Student: The target is acylphosphatase from Eubacteriales: MEVIREHLVFTGRVQGVGFRYRASHLAGHYGVTGWIRNNYDGSVEAEMQGREEILDQIIQSLKQDSYIRIDWVTRDRMEPKPEERRFSVRY

The starting minibinder is: MRRIEVVADDPEAVVERLRATFPRFPAPWRENDDGSYTISLIDPDGRRAVVTLPADIDARLVLERLAR

Predicted structure:
Amino acid sequence: MEVIREHLVFTGRVQGVGFRYRASHLAGHYGVTGWIRNNYDGSVEAEMQGREEILDQIIQSLKQDSYIRIDWVTRDRMEPKPEERRFSVRY
Amino acid sequence: MRRIEVVADDPEAVVERLRATFPRFPAPWRENDDGSYTISLIDPDGRRAVVTLPADIDARLVLERLAR
Repeated sequence: MEVIREHLVFTGRVQGVGFRYRASHLAGHYGVTGWIRNNYDGSVEAEMQGREEILDQIIQSLKQDSYIRIDWVTRDRMEPKPEERRFSVRY
Repeated sequence: MRRIEVVADDPEAVVERLRATFPRFPAPWRENDDGSYTISLIDPDGRRAVVTLPADIDARLVLERLAR
């Protein structure tokens, strides 16, 4: 099962609602590596690396959170970083 | 290839954002087995993009508006 890396942008009610904390918790649970940050325009931007079905599962869980409202998700495949070992919050 | 997953349920807002994001309409589309719809688009960089409309949105209204 191939590890992939995706660049993600989430829009909606995604800042100030615990989105980065919940995403980081899910990533740590499933061994997904990458990073997440709030963008100035109100979106949340991330890179997530792991098996594609696991990334799909994390995104689906975030879509179903009752406090977070995601309107759109943009997903772009990118080159993996095979030595990456953690998921971090960026500022 | 870029994938866009629409979650919002307001067809008017979805149409407005798609037209603001993508330069060329009309665009081909199909209904998926699960009742969702896939629209095939070209982004401003000339790259292919796939937009998924969820089964519970009024996709017919979205697709009709995008045809204009």

Tutor: All structures and binding effects here are computational predictions, not measurements.

Student: Binder M1 grazes target R75 and R77, while E5, on the binder's first strand, forms salt bridges with target K63 and R75. With M1→Q/E5→I, should we expect improvement?

Tutor: No, expect a decline. Q1 remains peripheral, and I5 keeps the backbone hydrogen bond to target V73 but loses both bridges, which is the likely cost. The start remains our reference, the best design so far.

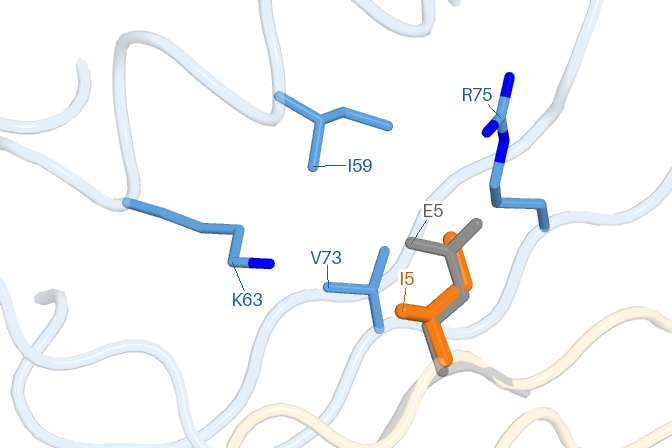
E5→I near target K63, V73 and R75, with the old side chain gray, the new one orange and target residues blue. In every panel, a dashed line is a polar contact in that particular model; the description keeps to bonds found in a majority of the models.

Student: On that strand, binder R3 bridges to target E6, E52 and D56. Does R3→K/E5→Q raise binding?

Tutor: It doesn't; predicted binding falls. K3 keeps only the E52 bridge, and Q5 trades its bridges for a hydrogen bond to target R75. Weaker charge pairing at either position could be responsible.

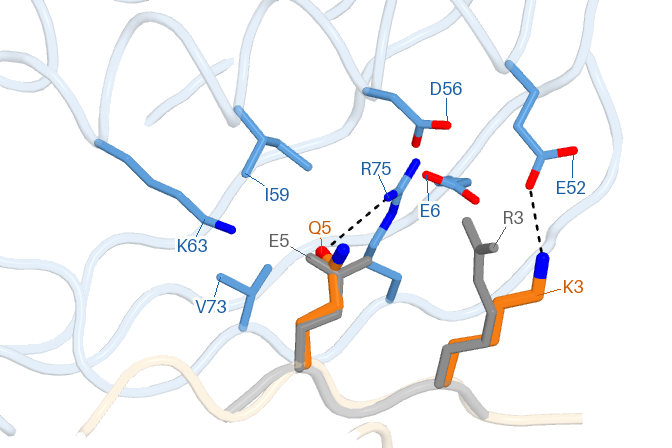
R3→K/E5→Q near target E6, E52, D56, K63 and R75.

Student: Binder A8, in a loop, rests against target D71 and bonds to its backbone. Should E5→D/A8→V be avoided?

Tutor: Yes, modelled binding drops. V8 makes the same contacts as alanine, while D5 reaches target K63 but not R75. The shorter acid may be at fault, though neither mutation is isolated.

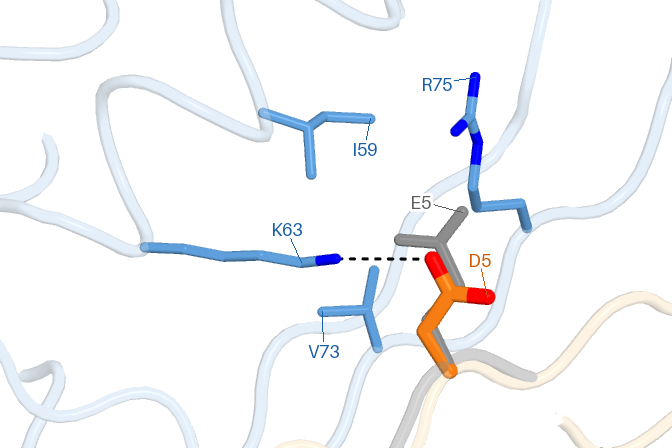
E5→D near target K63, V73 and R75.

Student: Binder R2 lies against target T74 and bridges to D76, and loop residue V7 touches target K63, I70 and D71. What does R2→K/V7→L do to affinity?

Tutor: It raises predicted affinity, so this becomes the reference. K2 loses the D76 bridge, and binder E5 loses its bridge to target R75. L7 has the same neighbours as valine but may fill the space between them better.

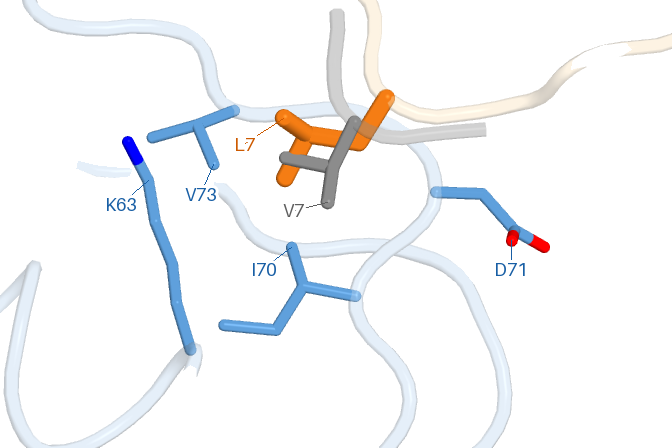
V7→L near target K63, I70 and D71.

Student: Binder S40, on the third strand, makes no lasting target contact. Does L7→V/S40→T strengthen or weaken the complex?

Tutor: It weakens the modelled complex, even though binder E5 regains target R75 and binder M1 adds a backbone bond to target R77. T40 has no stable contact either, which suggests that leucine's extra bulk matters.

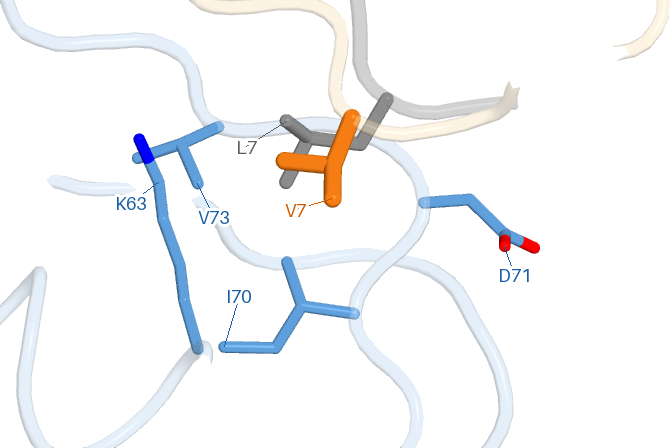
L7→V near target K63, I70 and D71.

Student: Binder I4 touches target W72 and T74. R17, on the binder's first helix, also meets W72 and hydrogen-bonds to target T11. Should we expect I4→V/R17→K to help?

Tutor: No, expect no meaningful change. V4 lets go of T74, but both new residues still meet W72, and K17 keeps the T11 bond, which apparently suffices. Neither is kept.

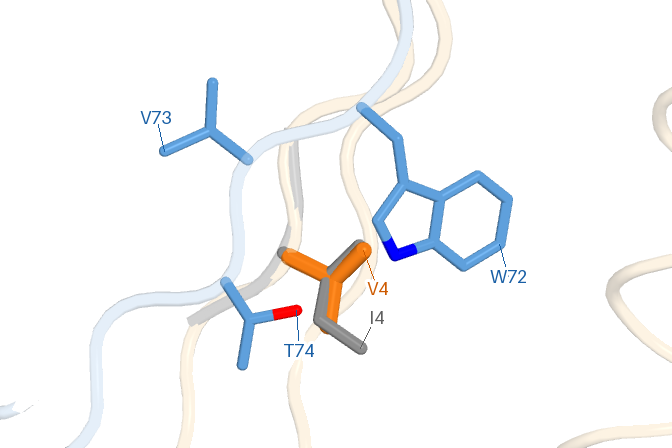
I4→V near target W72, V73 and T74.

Student: Back to binder A8, beside target D71. Say whether A8→R raises binding.

Tutor: It does in the prediction, giving a new reference. R8 bridges to D71 and lies against target R69 despite their like charges. Binder D9 gains a hydrogen bond to target W72, and binder V14 settles against that ring, while R17 loses target T11. The benefit may come from seating this whole region better.

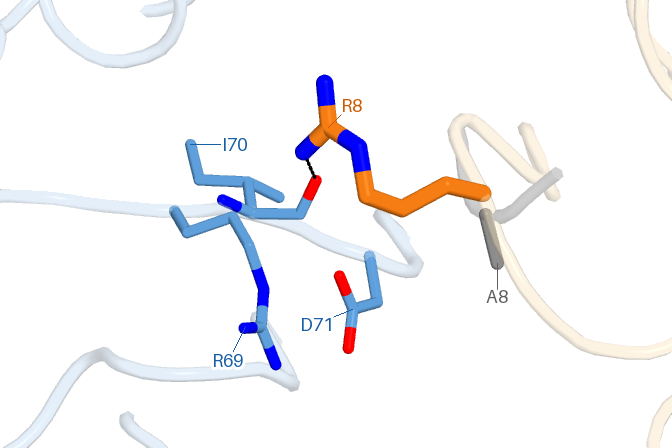
A8→R near target R69, I70 and D71.

Student: Binder K2 contacts target T74 and D76. Should K2→Y be avoided?

Tutor: Not necessarily; it is predicted to be neutral. Y2 touches only D76, suggesting that this position tolerates some variety. The reference keeps lysine.

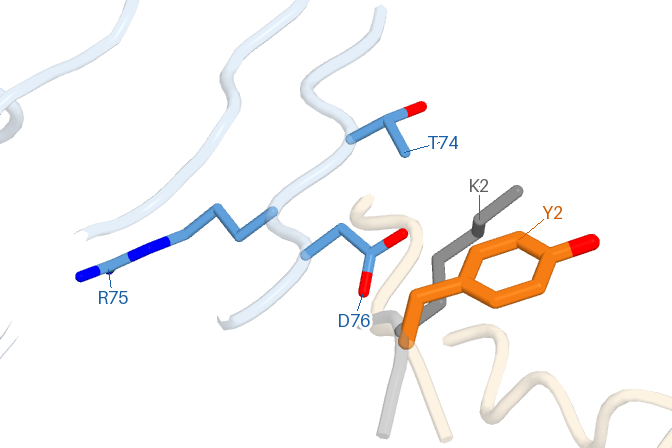
K2→Y near target T74, R75 and D76.

Student: Binder R3 now bridges to target E6 and E52 and leans on R75. Tell me what R3→K alone does to affinity.

Tutor: It leaves computed affinity about unchanged, so R3 stays. K3 retains the E52 bridge and the backbone bond to R75, which seem sufficient. That hints that E5→Q was the costlier half of the earlier pair, although the background differs.

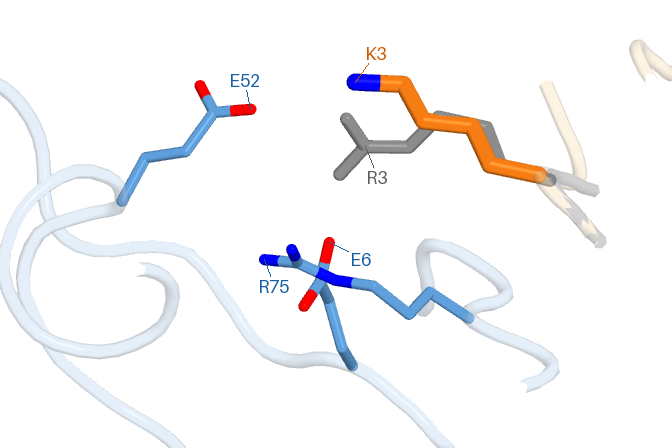
R3→K near target E6, E52 and R75.

Student: Binder E5 now bridges only to target K63, which binder L7 also touches. Does E5→I/L7→E strengthen or weaken the complex?

Tutor: Neither, by prediction, and the reference stands. E7 takes over the K63 bridge and I5 rests on target R75, while binder R8 loses its bridge to target D71. Gains and losses may cancel.

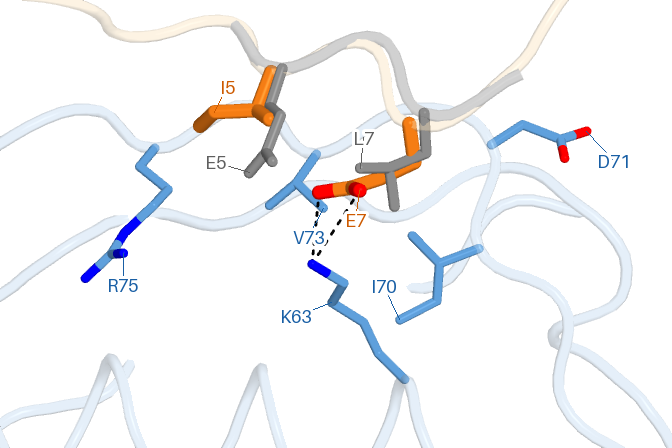
E5→I/L7→E near target K63, I70, D71 and R75.

Student: Binder R47, on the fourth strand, has no consistent partner on the target. If we introduce R47→K, should the binder improve?

Tutor: No, expect much the same binding. K47 gains a salt bridge to target D76, but such pairs often barely repay the cost of shedding water, which may apply here. It isn't carried forward.

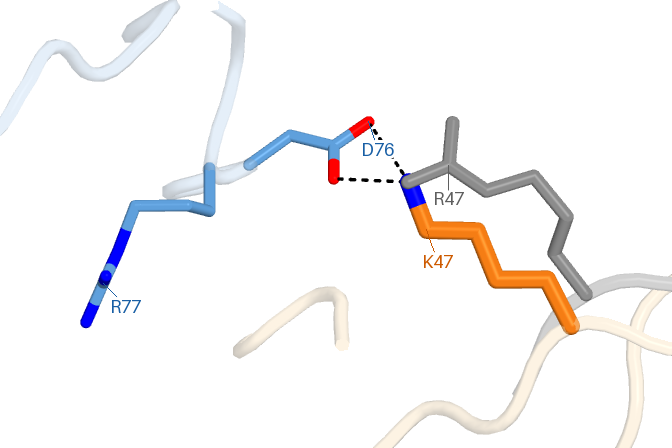
R47→K near target D76 and R77.

Student: Binder L7 and R8 together cover target K63, R69, I70 and D71. Does L7→V/R8→G raise binding?

Tutor: It doesn't; predicted binding falls sharply. The backbone bonds to D71 survive, but glycine loses all of arginine's side-chain contacts, and binder D9 and V14 disengage from target W72. A more flexible loop probably compounds the smaller residue at position 7.

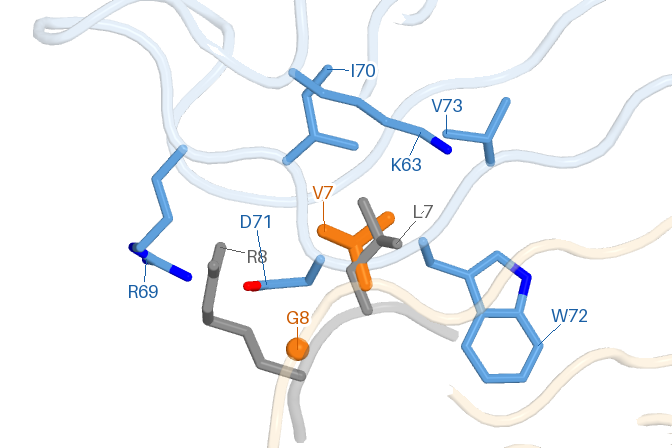
L7→V/R8→G near target K63, R69, D71 and W72.

Student: Binder R17 now just lies against target W72. Should R17→A be avoided?

Tutor: Yes, expected binding drops steeply. A17 still touches W72, but binder D9 loses its bond to that ring, binder R8 leaves target R69, and salt bridges along the strand rearrange. Since lysine was tolerated earlier, a long side chain here may brace the region.

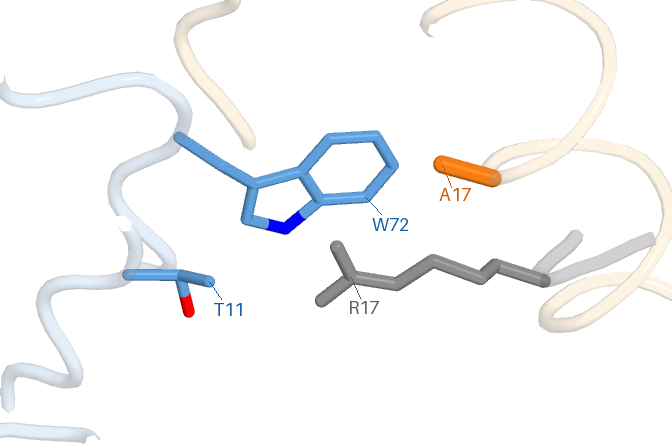
R17→A near target T11 and W72.

Student: Binder E5 still pairs with target K63, while P54, in a binder loop, has no persistent target contact. What does E5→I/P54→A do to affinity?

Tutor: It raises predicted affinity, and this variant becomes the reference. I5 gives up the bridge but nestles against target V73 and R75, packing it lacked in the first variant. It also has less charge pairing to replace now, which may explain the reversal. A54 makes no stable contact, but an indirect contribution can't be excluded.

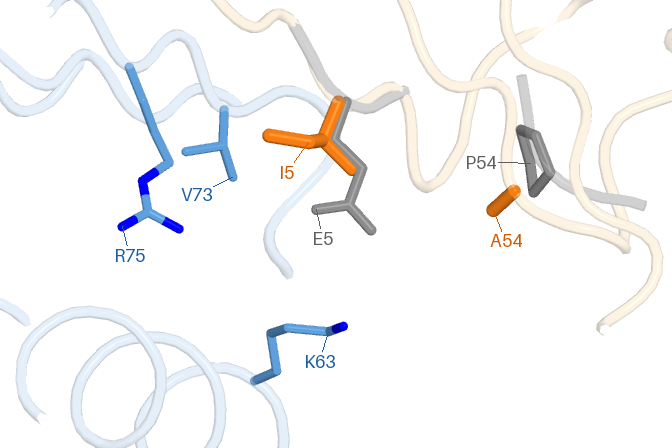
E5→I/P54→A, with target K63, V73 and R75.

Student: In this reference, binder R8 lies against target R69 and D71 without a salt bridge. Does R8→L strengthen or weaken the complex?

Tutor: It greatly weakens the predicted complex. L8 holds D71 but not R69, binder D9 loses its bond to target W72, and I5 slips off target R75. Hydrophobic bulk seems a poor substitute here.

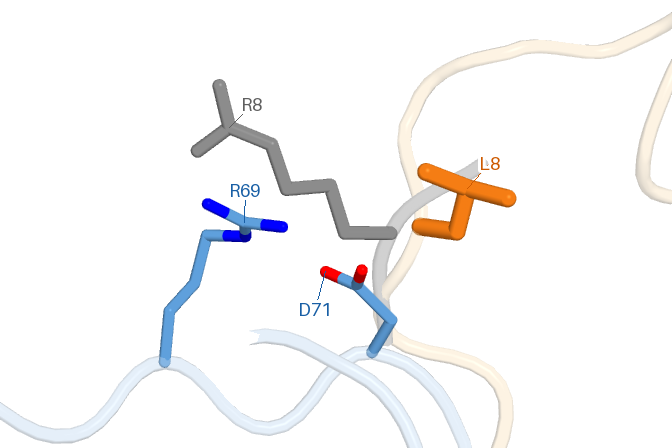
R8→L near target R69 and D71.

Student: With R8→K at that same spot, should we expect improvement?

Tutor: No, expect a large decline. K8 bridges to target D71 yet no longer packs against R69. The bond from binder D9 to target W72 goes, as does I5's packing on target V73 and R75. Charge alone appears insufficient; arginine's flat guanidinium group may stack against R69 as lysine cannot.

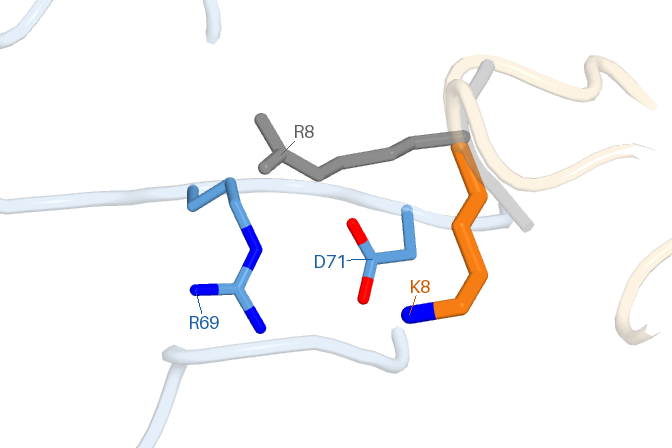
R8→K near target R69 and D71.

Student: Which design is best overall?

Tutor: The one carrying R2→K/E5→I/V7→L/A8→R/P54→A. It is predicted to bind far better than the start, with a confidently modelled interface: MKRIIVLRDDPEAVVERLRATFPRFPAPWRENDDGSYTISLIDPDGRRAVVTLAADIDARLVLERLAR

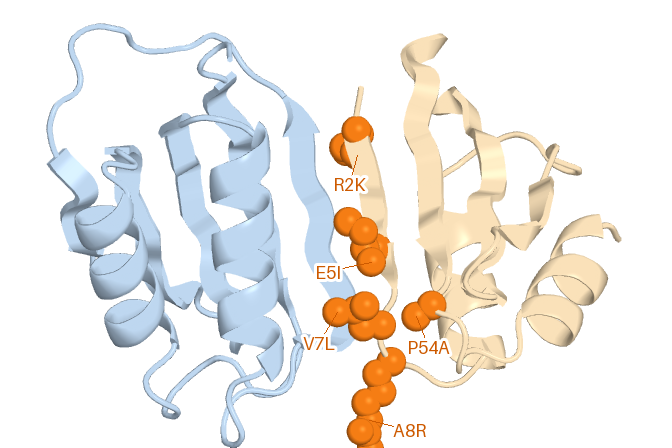
The final complex, with the target pale blue, the binder pale orange and side chains that differ from the start as orange spheres.

Student: So what does this target want from a binder?

Tutor: The predictions favor a strand and adjoining loop that pair with the backbone of target D71, V73 and R75. Along that stretch, they favor a positive residue at binder position 3 facing target E52, leucine at 7 and, especially, arginine at 8. Position 5 suits isoleucine when it can pack against target V73 and R75, whereas glutamate fares better in the starting background, where it bridges to both K63 and R75. Binder positions 2 and 47 look more forgiving.

They also favor surrounding target W72 with hydrophobic binder residues I4, V6, V14 and L18, a long side chain at 17 and a hydrogen bond from D9. Avoid replacing R8 or trimming R17 to alanine: every large predicted loss involves one of those changes and breaks the D9 bond. Extra salt bridges do not appear to make up for disturbing that region.